The starting design was an 89-residue minibinder that laid its first helix along a helical face of the target, a NYN domain-containing protein from Alteromonadaceae, with its second helix and the following loop bracing one side. These poses and all the affinity changes below were computed from predicted structures, and none was measured.

Target sequence: MQNKAKNIGVFVDVQNVYYTCRQAYQKQFNYRQLWQQLSEHGNIIVANAYAIARQDDQQIKFQDALRHIGFEVKLKPFIQRSDGTAKGDWDVGITVDMIDQSAHLDEVILLSGDGDFAVLMGYIKTKFGVSTQVYSVPKLTAKTLSDCVDVYHSIEANSPLLK

Starting binder: MTERERKRLLLRAIVGGRIIADQAGYSDEDIRIFLQFIKELDEAGEDEGEEALEDLQEFLEALEEGDPGRALRVFRRLMRAARRRARRR

Backbone model:
């Protein structure tokens, strides 16, 4: 019993995390600290960071830093729509990946505050029996999401997960 | 339809489609084809996939109304479209 570490899957909506931490606290999320905390808790067998591809040296360096930590970085091309808005939301891709991986996981951890994930979190809990968990900025998180998961990890202004 | 409405539709379609496919005994391969079809609709241009999106809306309405027979009929139509798209890849 005590020798059985939890199999952890981590799924990161990089854009959501970046903008919410910047908006609320003018800080950046510390992915290395998250990795260290989760590694002490269990075995990270899936770690995906979902980002939009840009031809920006800062973004490339950030993506490489995520890879050095241990994340698989998944990229969508940046696509400008005819009305000037950008198409590059990862919600569908994250959802498919979480469903595909949940059979092999004990804990499914999402980094996003987007309430559109609440239905998914309920489904994977029922179907696969996983512990559903979210990390997000509480004031920028839909209550439907934070209320429906097994564990809600609020990112507070003084959190060691911020730098 | 707005971009947010489209995303909500696609997310709900993934969950609803998994439920119906499990109940109707679809193979793992068919389920993967369906999920790939949804991902392609997510990535489609503004004028692409309108008929599939309308079918997805009908599918979810049937589920919400508690009409699994209609939901399965629409799901079969979606699967035919998904298989056609898979063959073209």
């Amino acid at each position: 019993m005590q020798n059985k570490a939890k199999n952890i899957g981590v799924f990161v909506d990089v854009q959501n995390v970046y903008y919410t931490c910047r908006q609320a606290y003018q800080k950046q999320f510390n992915y290395r600290q998250l990795w260290q905390q989760l590694s002490e808790h269990g075995n990270i067998i899936v770690a995906n960071a979902y980002a939009i591809a840009r031809q920006d040296d800062q973004q490339i360096k950030f993506q490489d830093a995520l890879r050095h930590i241990g994340f698989e970085v998944k990229l969508k091309p940046f696509i400008q729509r005819s009305d000037g808005t950008a198409k590059g939301d990862w919600d569908v891709g994250i959802t498919v990946d979480m469903i595909d991986q949940s059979a092999h996981l004990d804990e499914v951890i999402l980094l996003s505050g987007d309430g559109d994930f609440a239905v998914l979190m309920g489904y994977i809990k029922t179907k696969f029996g996983v512990s559903t968990q979210v990390y997000s900025v509480p004031k920028l998180t839909a209550k439907t999401l934070s209320d429906c998961v097994d564990v809600y990890h609020s990112i507070e202004a003084n959190s060691p997960l911020l730098k | 339809m707005t971009e947010r409405e489209r995303k909500r539709l696609l997310l709900r379609a993934i969950v609803g489609g998994r439920i119906i496919a499990d109940q109707a005994g679809y193979s793992d391969e068919d389920i993967r084809i369906f999920l790939q079809f949804i991902k392609e609709l997510d990535e489609a241009g503004e004028d692409e996939g309108e008929e599939a999106l309308e079918d997805l809306q009908e599918f979810l309405e049937a589920l919400e109304e508690g009409d699994p027979g209609r939901a399965l009929r629409v799901f079969r139509r979606l699967m035919r479209a998904a298989r056609r798209r898979a063959r073209r890849r």

In the first helix, binder L10, L11, I14, V15, R18 and I19 covered a largely hydrophobic strip formed by target V92, T95, I99, V119 and Y123. At one end, binder R4 and R8 met a cluster of target aspartates, and at the other, binder D22 paired with target K127. From the second helix, L35 and K39 leaned against target V96, while D42 and the loop residue E46 reached target K76 and R81, respectively. Each variant was compared with its parent, the best design up to that point.

R4→K left predicted affinity about the same. Lysine kept the salt bridges that arginine had made to target D114 and D116, so either positive side chain seemed to suit this acidic patch. The starting design remained the parent.

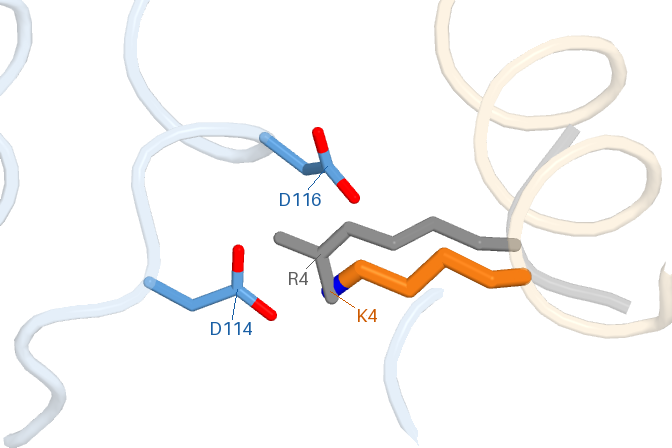
R4→K beside target D114 and D116, with the old side chain in gray, the new one in orange and target residues in blue. Here and below, any dashes link polar atoms that lie close in one sampled model; a bond that most other predictions lack is treated as absent in the text.

With E43→D, predicted affinity again held steady. The glutamate, on the second helix, had only grazed target K76 and K87, whereas the shorter aspartate formed a salt bridge with K76. Binder K7 also shifted toward target D91 and D114. The new pairings brought no net benefit, perhaps because exposed charges are already well satisfied by water, and the mutation was set aside.

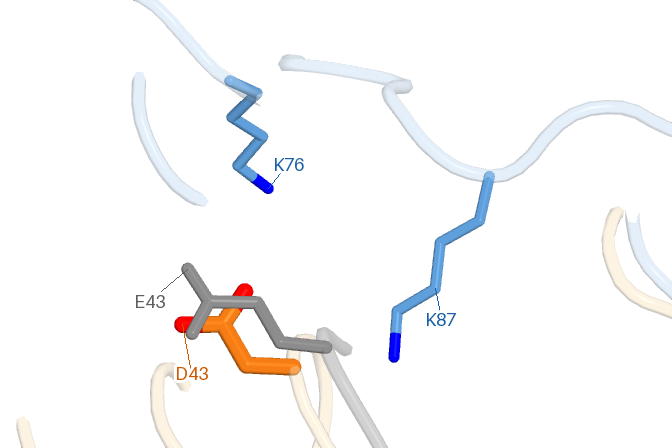
E43→D with target K76 and K87.

L11→I increased predicted affinity. Leucine had touched target D91, V92, T95 and D116, while isoleucine retained only D116, and binder E46 lost its salt bridge to target R81. A shorter reach over the target does not explain the gain. Possibly the β-branched side chain let the first helix settle more comfortably. This variant became the parent.

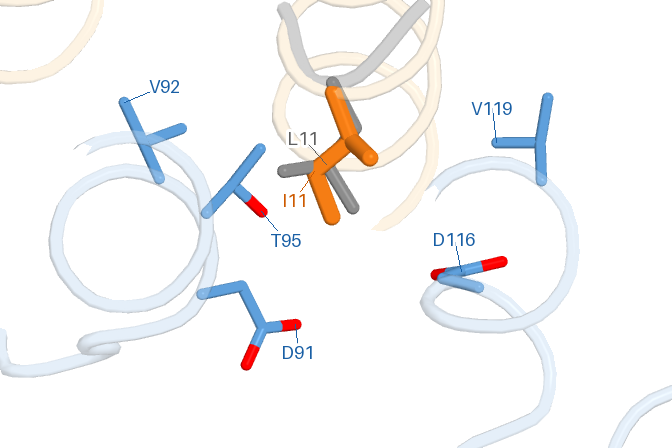
L11→I among target D91, V92, T95, D116 and V119.

The double mutation I19→F/D42→N decreased predicted affinity. Isoleucine had rested against target Y123, but the larger phenylalanine found no lasting partner. On the second helix, asparagine stayed against target V92 but, being neutral, gave up the salt bridge to K76, which binder E43 picked up. Either loss could have been responsible, and both mutations were dropped.

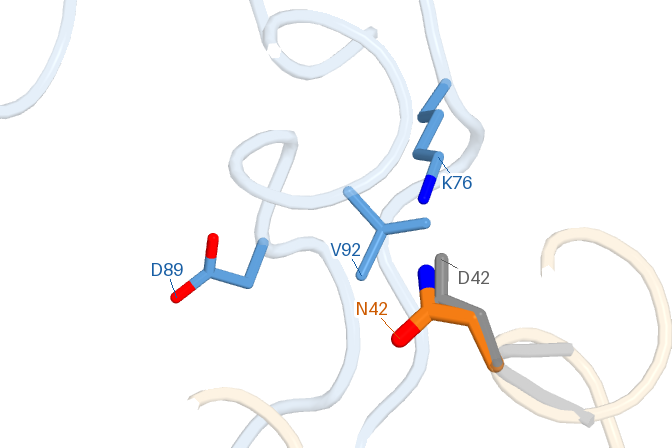
D42→N near target K76, D89 and V92.

Predicted affinity increased with R18→H. In the parent, arginine lay against target I99 and Y123 and hydrogen-bonded to Y123, and histidine did just the same. The contacts therefore leave the cause open, though a compact, mostly neutral ring may be easier to accommodate than a long cation on a hydrophobic surface near target K127. The parent now carried I11 and H18.

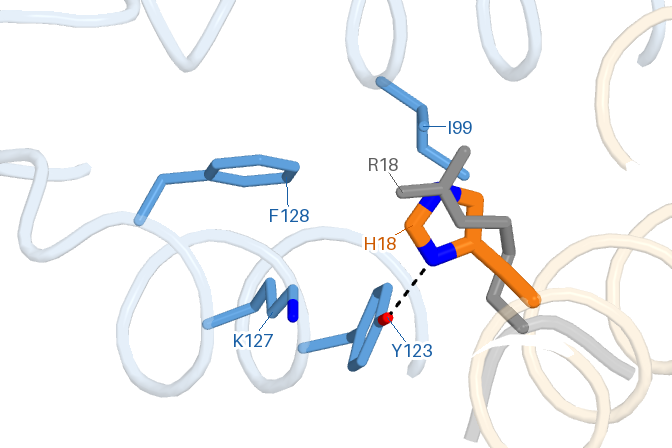
R18→H with target I99, Y123, K127 and F128.

L35→Y/D42→Y produced a large decrease in predicted affinity. Y35 touched target V96, as leucine had. Y42 kept the V92 contact, spread over target K87 and D89 and made a backbone hydrogen bond to K87, but the salt bridge to K76 was gone. Broader contact may have been a poor trade for the charge, although the two tyrosines cannot be judged separately. Neither was kept.

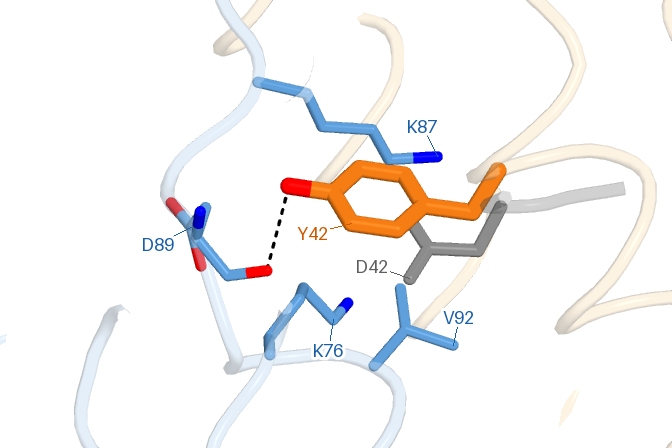
D42→Y among target K76, K87, D89 and V92.

E3→N made little difference to predicted affinity. Near the binder's N-terminus, glutamate had paired with target R81 while sitting close to the similarly charged D89. Asparagine removed both the attraction and the repulsion and hydrogen-bonded to the backbone of target A86. The effects may have roughly canceled, and the parent kept E3.

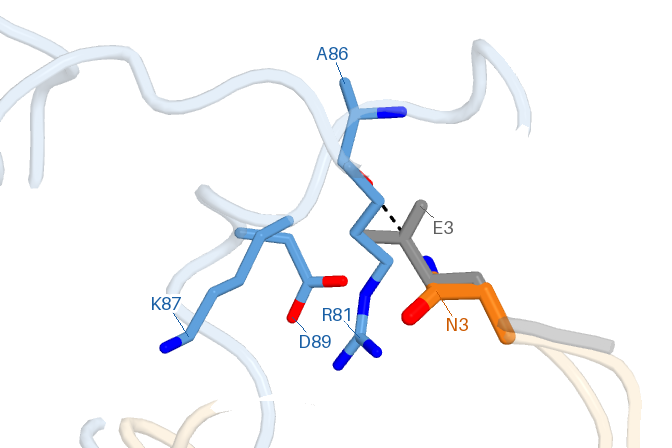
E3→N near target R81, A86, K87 and D89.

For K7→S/L10→M, predicted affinity was essentially unchanged. Lysine had reached into the acidic cluster, bridging target D91, D114 and D116, whereas serine offered only a hydrogen bond to D89. Methionine took over leucine's contact with target V92. Unless methionine hid a loss, those salt bridges mattered less than their appearance suggested. The pair was not carried forward.

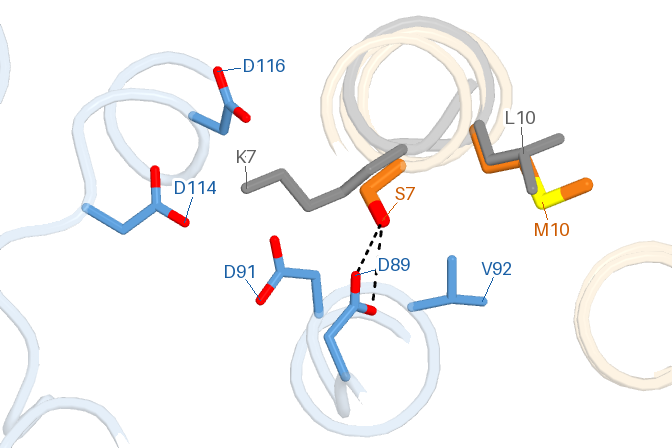
K7→S/L10→M with target D89, D91, V92, D114 and D116.

H18→L had no appreciable effect on predicted affinity. Leucine covered target I99 and Y123 as histidine had, but could not hydrogen-bond to the tyrosine. That bond thus appeared dispensable when a nonpolar side chain filled the same space. Histidine stayed in the parent.

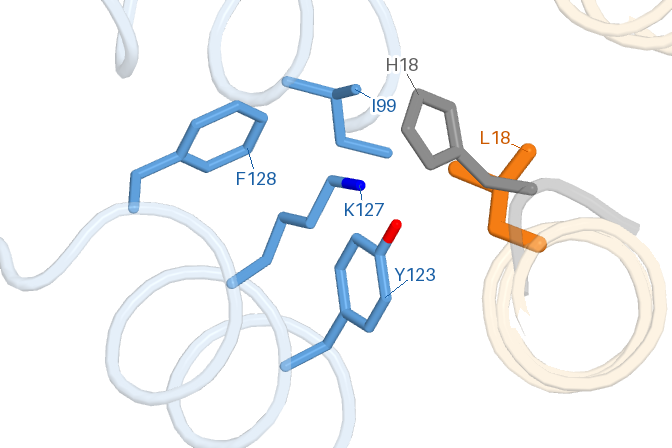
H18→L with target I99, Y123, K127 and F128.

Predicted affinity decreased with V15→L/D42→N. In the middle of the first helix, leucine touched the same target residues as valine, V119, L120 and Y123, though binder I11 lost contact with target D116. N42 again surrendered the K76 salt bridge, with binder E43 stepping in. Since D42→N had now appeared in two unfavorable pairs, it was the natural suspect, but the extra bulk at 15 could also have contributed. Both were discarded.

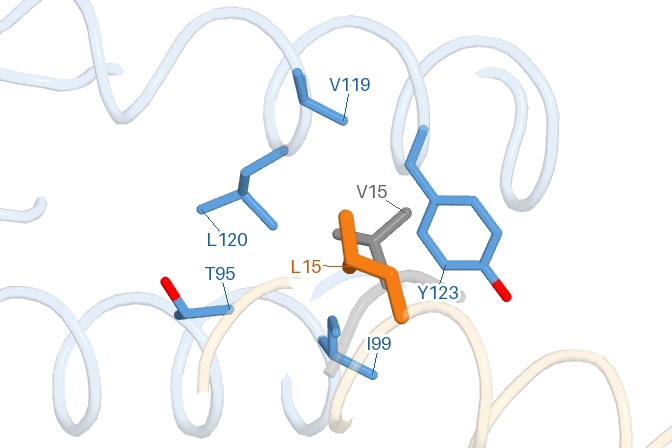
V15→L among target T95, I99, V119, L120 and Y123.

I14→M sharply decreased predicted affinity. Isoleucine had sat against target T95 and V96, and methionine kept these while extending to V92. Around it, however, binder I11 came away from target D116, and binder L35 and K39 both left V96. The longer side chain probably acted as a wedge, disturbing the seating of both helices. I14 was retained.

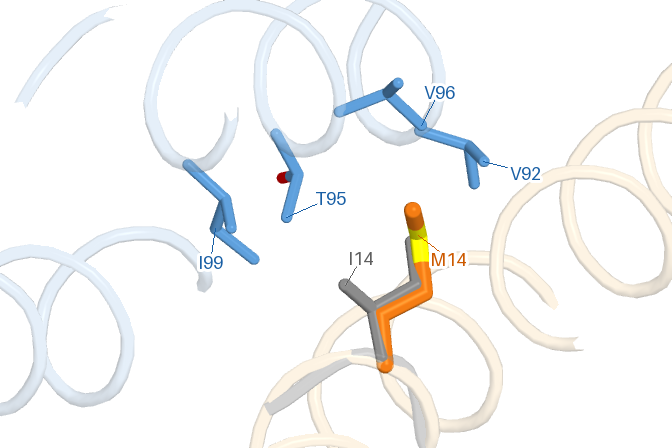
I14→M against target V92, T95, V96 and I99.

A large decrease in predicted affinity followed D42→V. Aspartate had paired with target K76 while lying against V92, and valine maintained neither interaction nor any other. Here position 42 was changed alone, and the result agreed with the pairs containing asparagine or tyrosine: every replacement removed the charge, and every such variant fared worse. The site most likely needed a carboxylate, and the parent kept it.

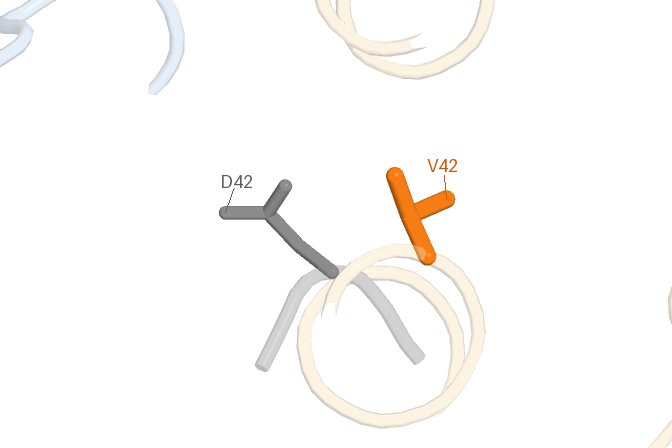
D42→V, with the old binder laid onto the new pose and no target residue close enough to be drawn.

After L35→K, predicted affinity stayed roughly level. The lysine's hydrocarbon stem preserved leucine's contact with target V96, and its amino group added a salt bridge to D100. Elsewhere, binder H18 lost its hydrogen bond to target Y123, and binder E46 approached the like-charged target D83. These may have offset the new bridge, and the mutation was not adopted.

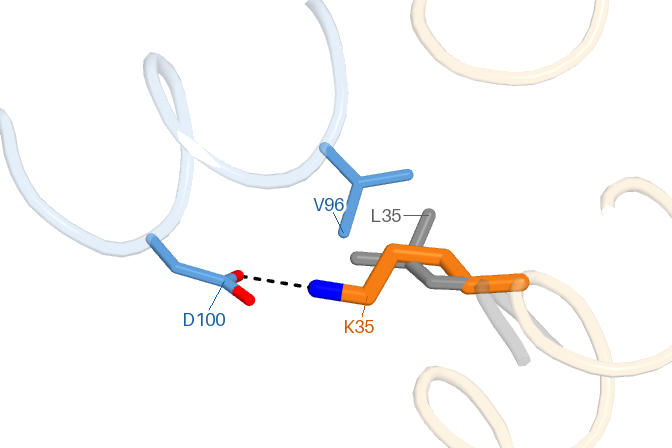
L35→K beside target V96 and D100.

L35→F/E43→D increased predicted affinity. Where leucine had reached only target V96, phenylalanine spanned V96 and I99, extending the hydrophobic cover from the second helix. D43 formed a salt bridge with target K76, where glutamate had made no persistent contact. E43→D had been neutral by itself, which hints that the ring helped, but that was on an earlier parent, so the gain belongs to the pair. Both mutations entered the parent.

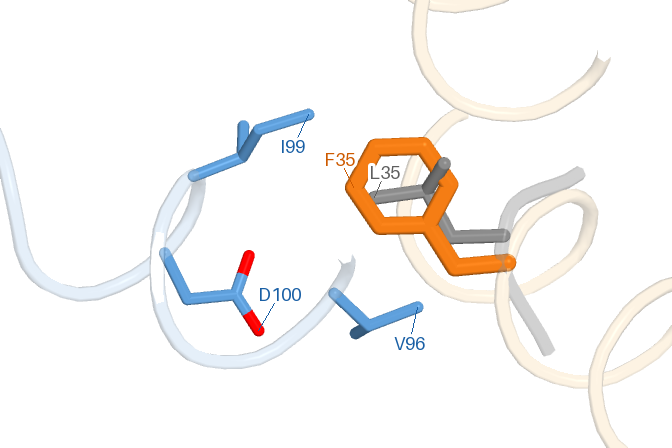
L35→F with target V96, I99 and D100.

H18→I decreased predicted affinity. Isoleucine still touched target Y123, but lost the hydrogen bond and the contact with I99, and binder I14 slipped off target V96. Leucine had lacked the same hydrogen bond without penalty, so shape was the likelier problem: arginine, histidine and leucine all reached I99, and the β-branched isoleucine did not. The parent was unchanged.

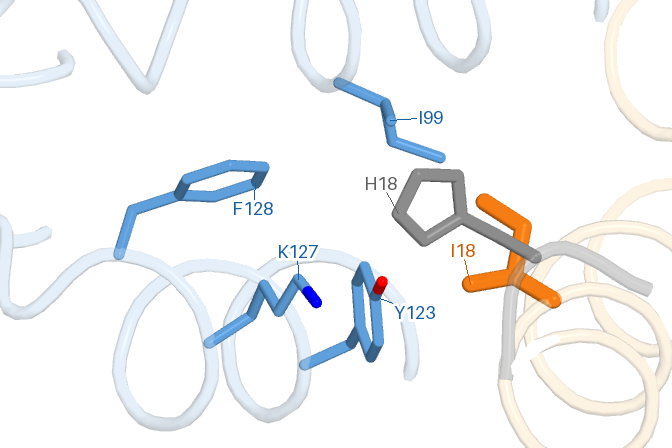
H18→I with target I99, Y123, K127 and F128.

The best design overall carried L11→I/R18→H/L35→F/E43→D. Its predicted affinity was far higher than that of the starting design, and its interface was modelled with confidence.

Final binder: MTERERKRLLIRAIVGGHIIADQAGYSDEDIRIFFQFIKELDDAGEDEGEEALEDLQEFLEALEEGDPGRALRVFRRLMRAARRRARRR

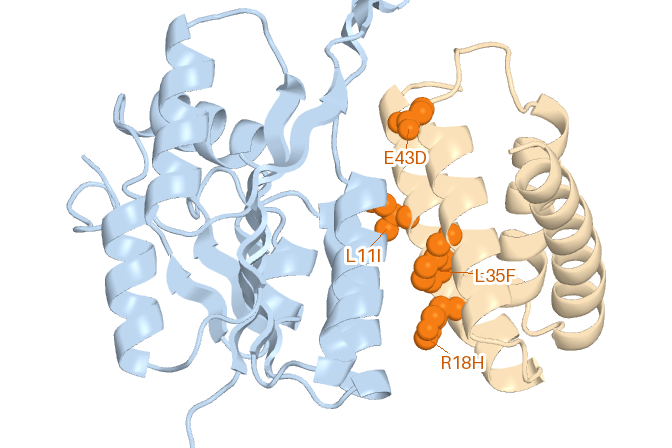
The final complex, with the target in pale blue, the binder in pale orange and side chains that differ from the start as orange spheres.

For this target, the predictions favored a snug fit over the strip from V92 to Y123. On the binder, that meant isoleucine at 11 and 14, and histidine or leucine at 18 to span target I99 and Y123. Valine at 15 and isoleucine at 19 were worth keeping, although larger replacements were tested only alongside D42→N. Position 35 suited a side chain able to cover target V96, and phenylalanine, which also reached I99, did best in combination with D43.

Among the charges, the clearest preference was for aspartate at binder 42, facing target K76 and K87. Positive residues at binder 4, 7 and 8 complemented target D91, D114 and D116, but the changes tried at 3, 4 and 7 were tolerated, and an added salt bridge was no guarantee of improvement. The predictions argued against removing the charge at 42, putting methionine at 14 or placing isoleucine at 18. They also argued against judging a side chain by how much it touches, since methionine at 14 reached more of the target while its neighbors lost their hold.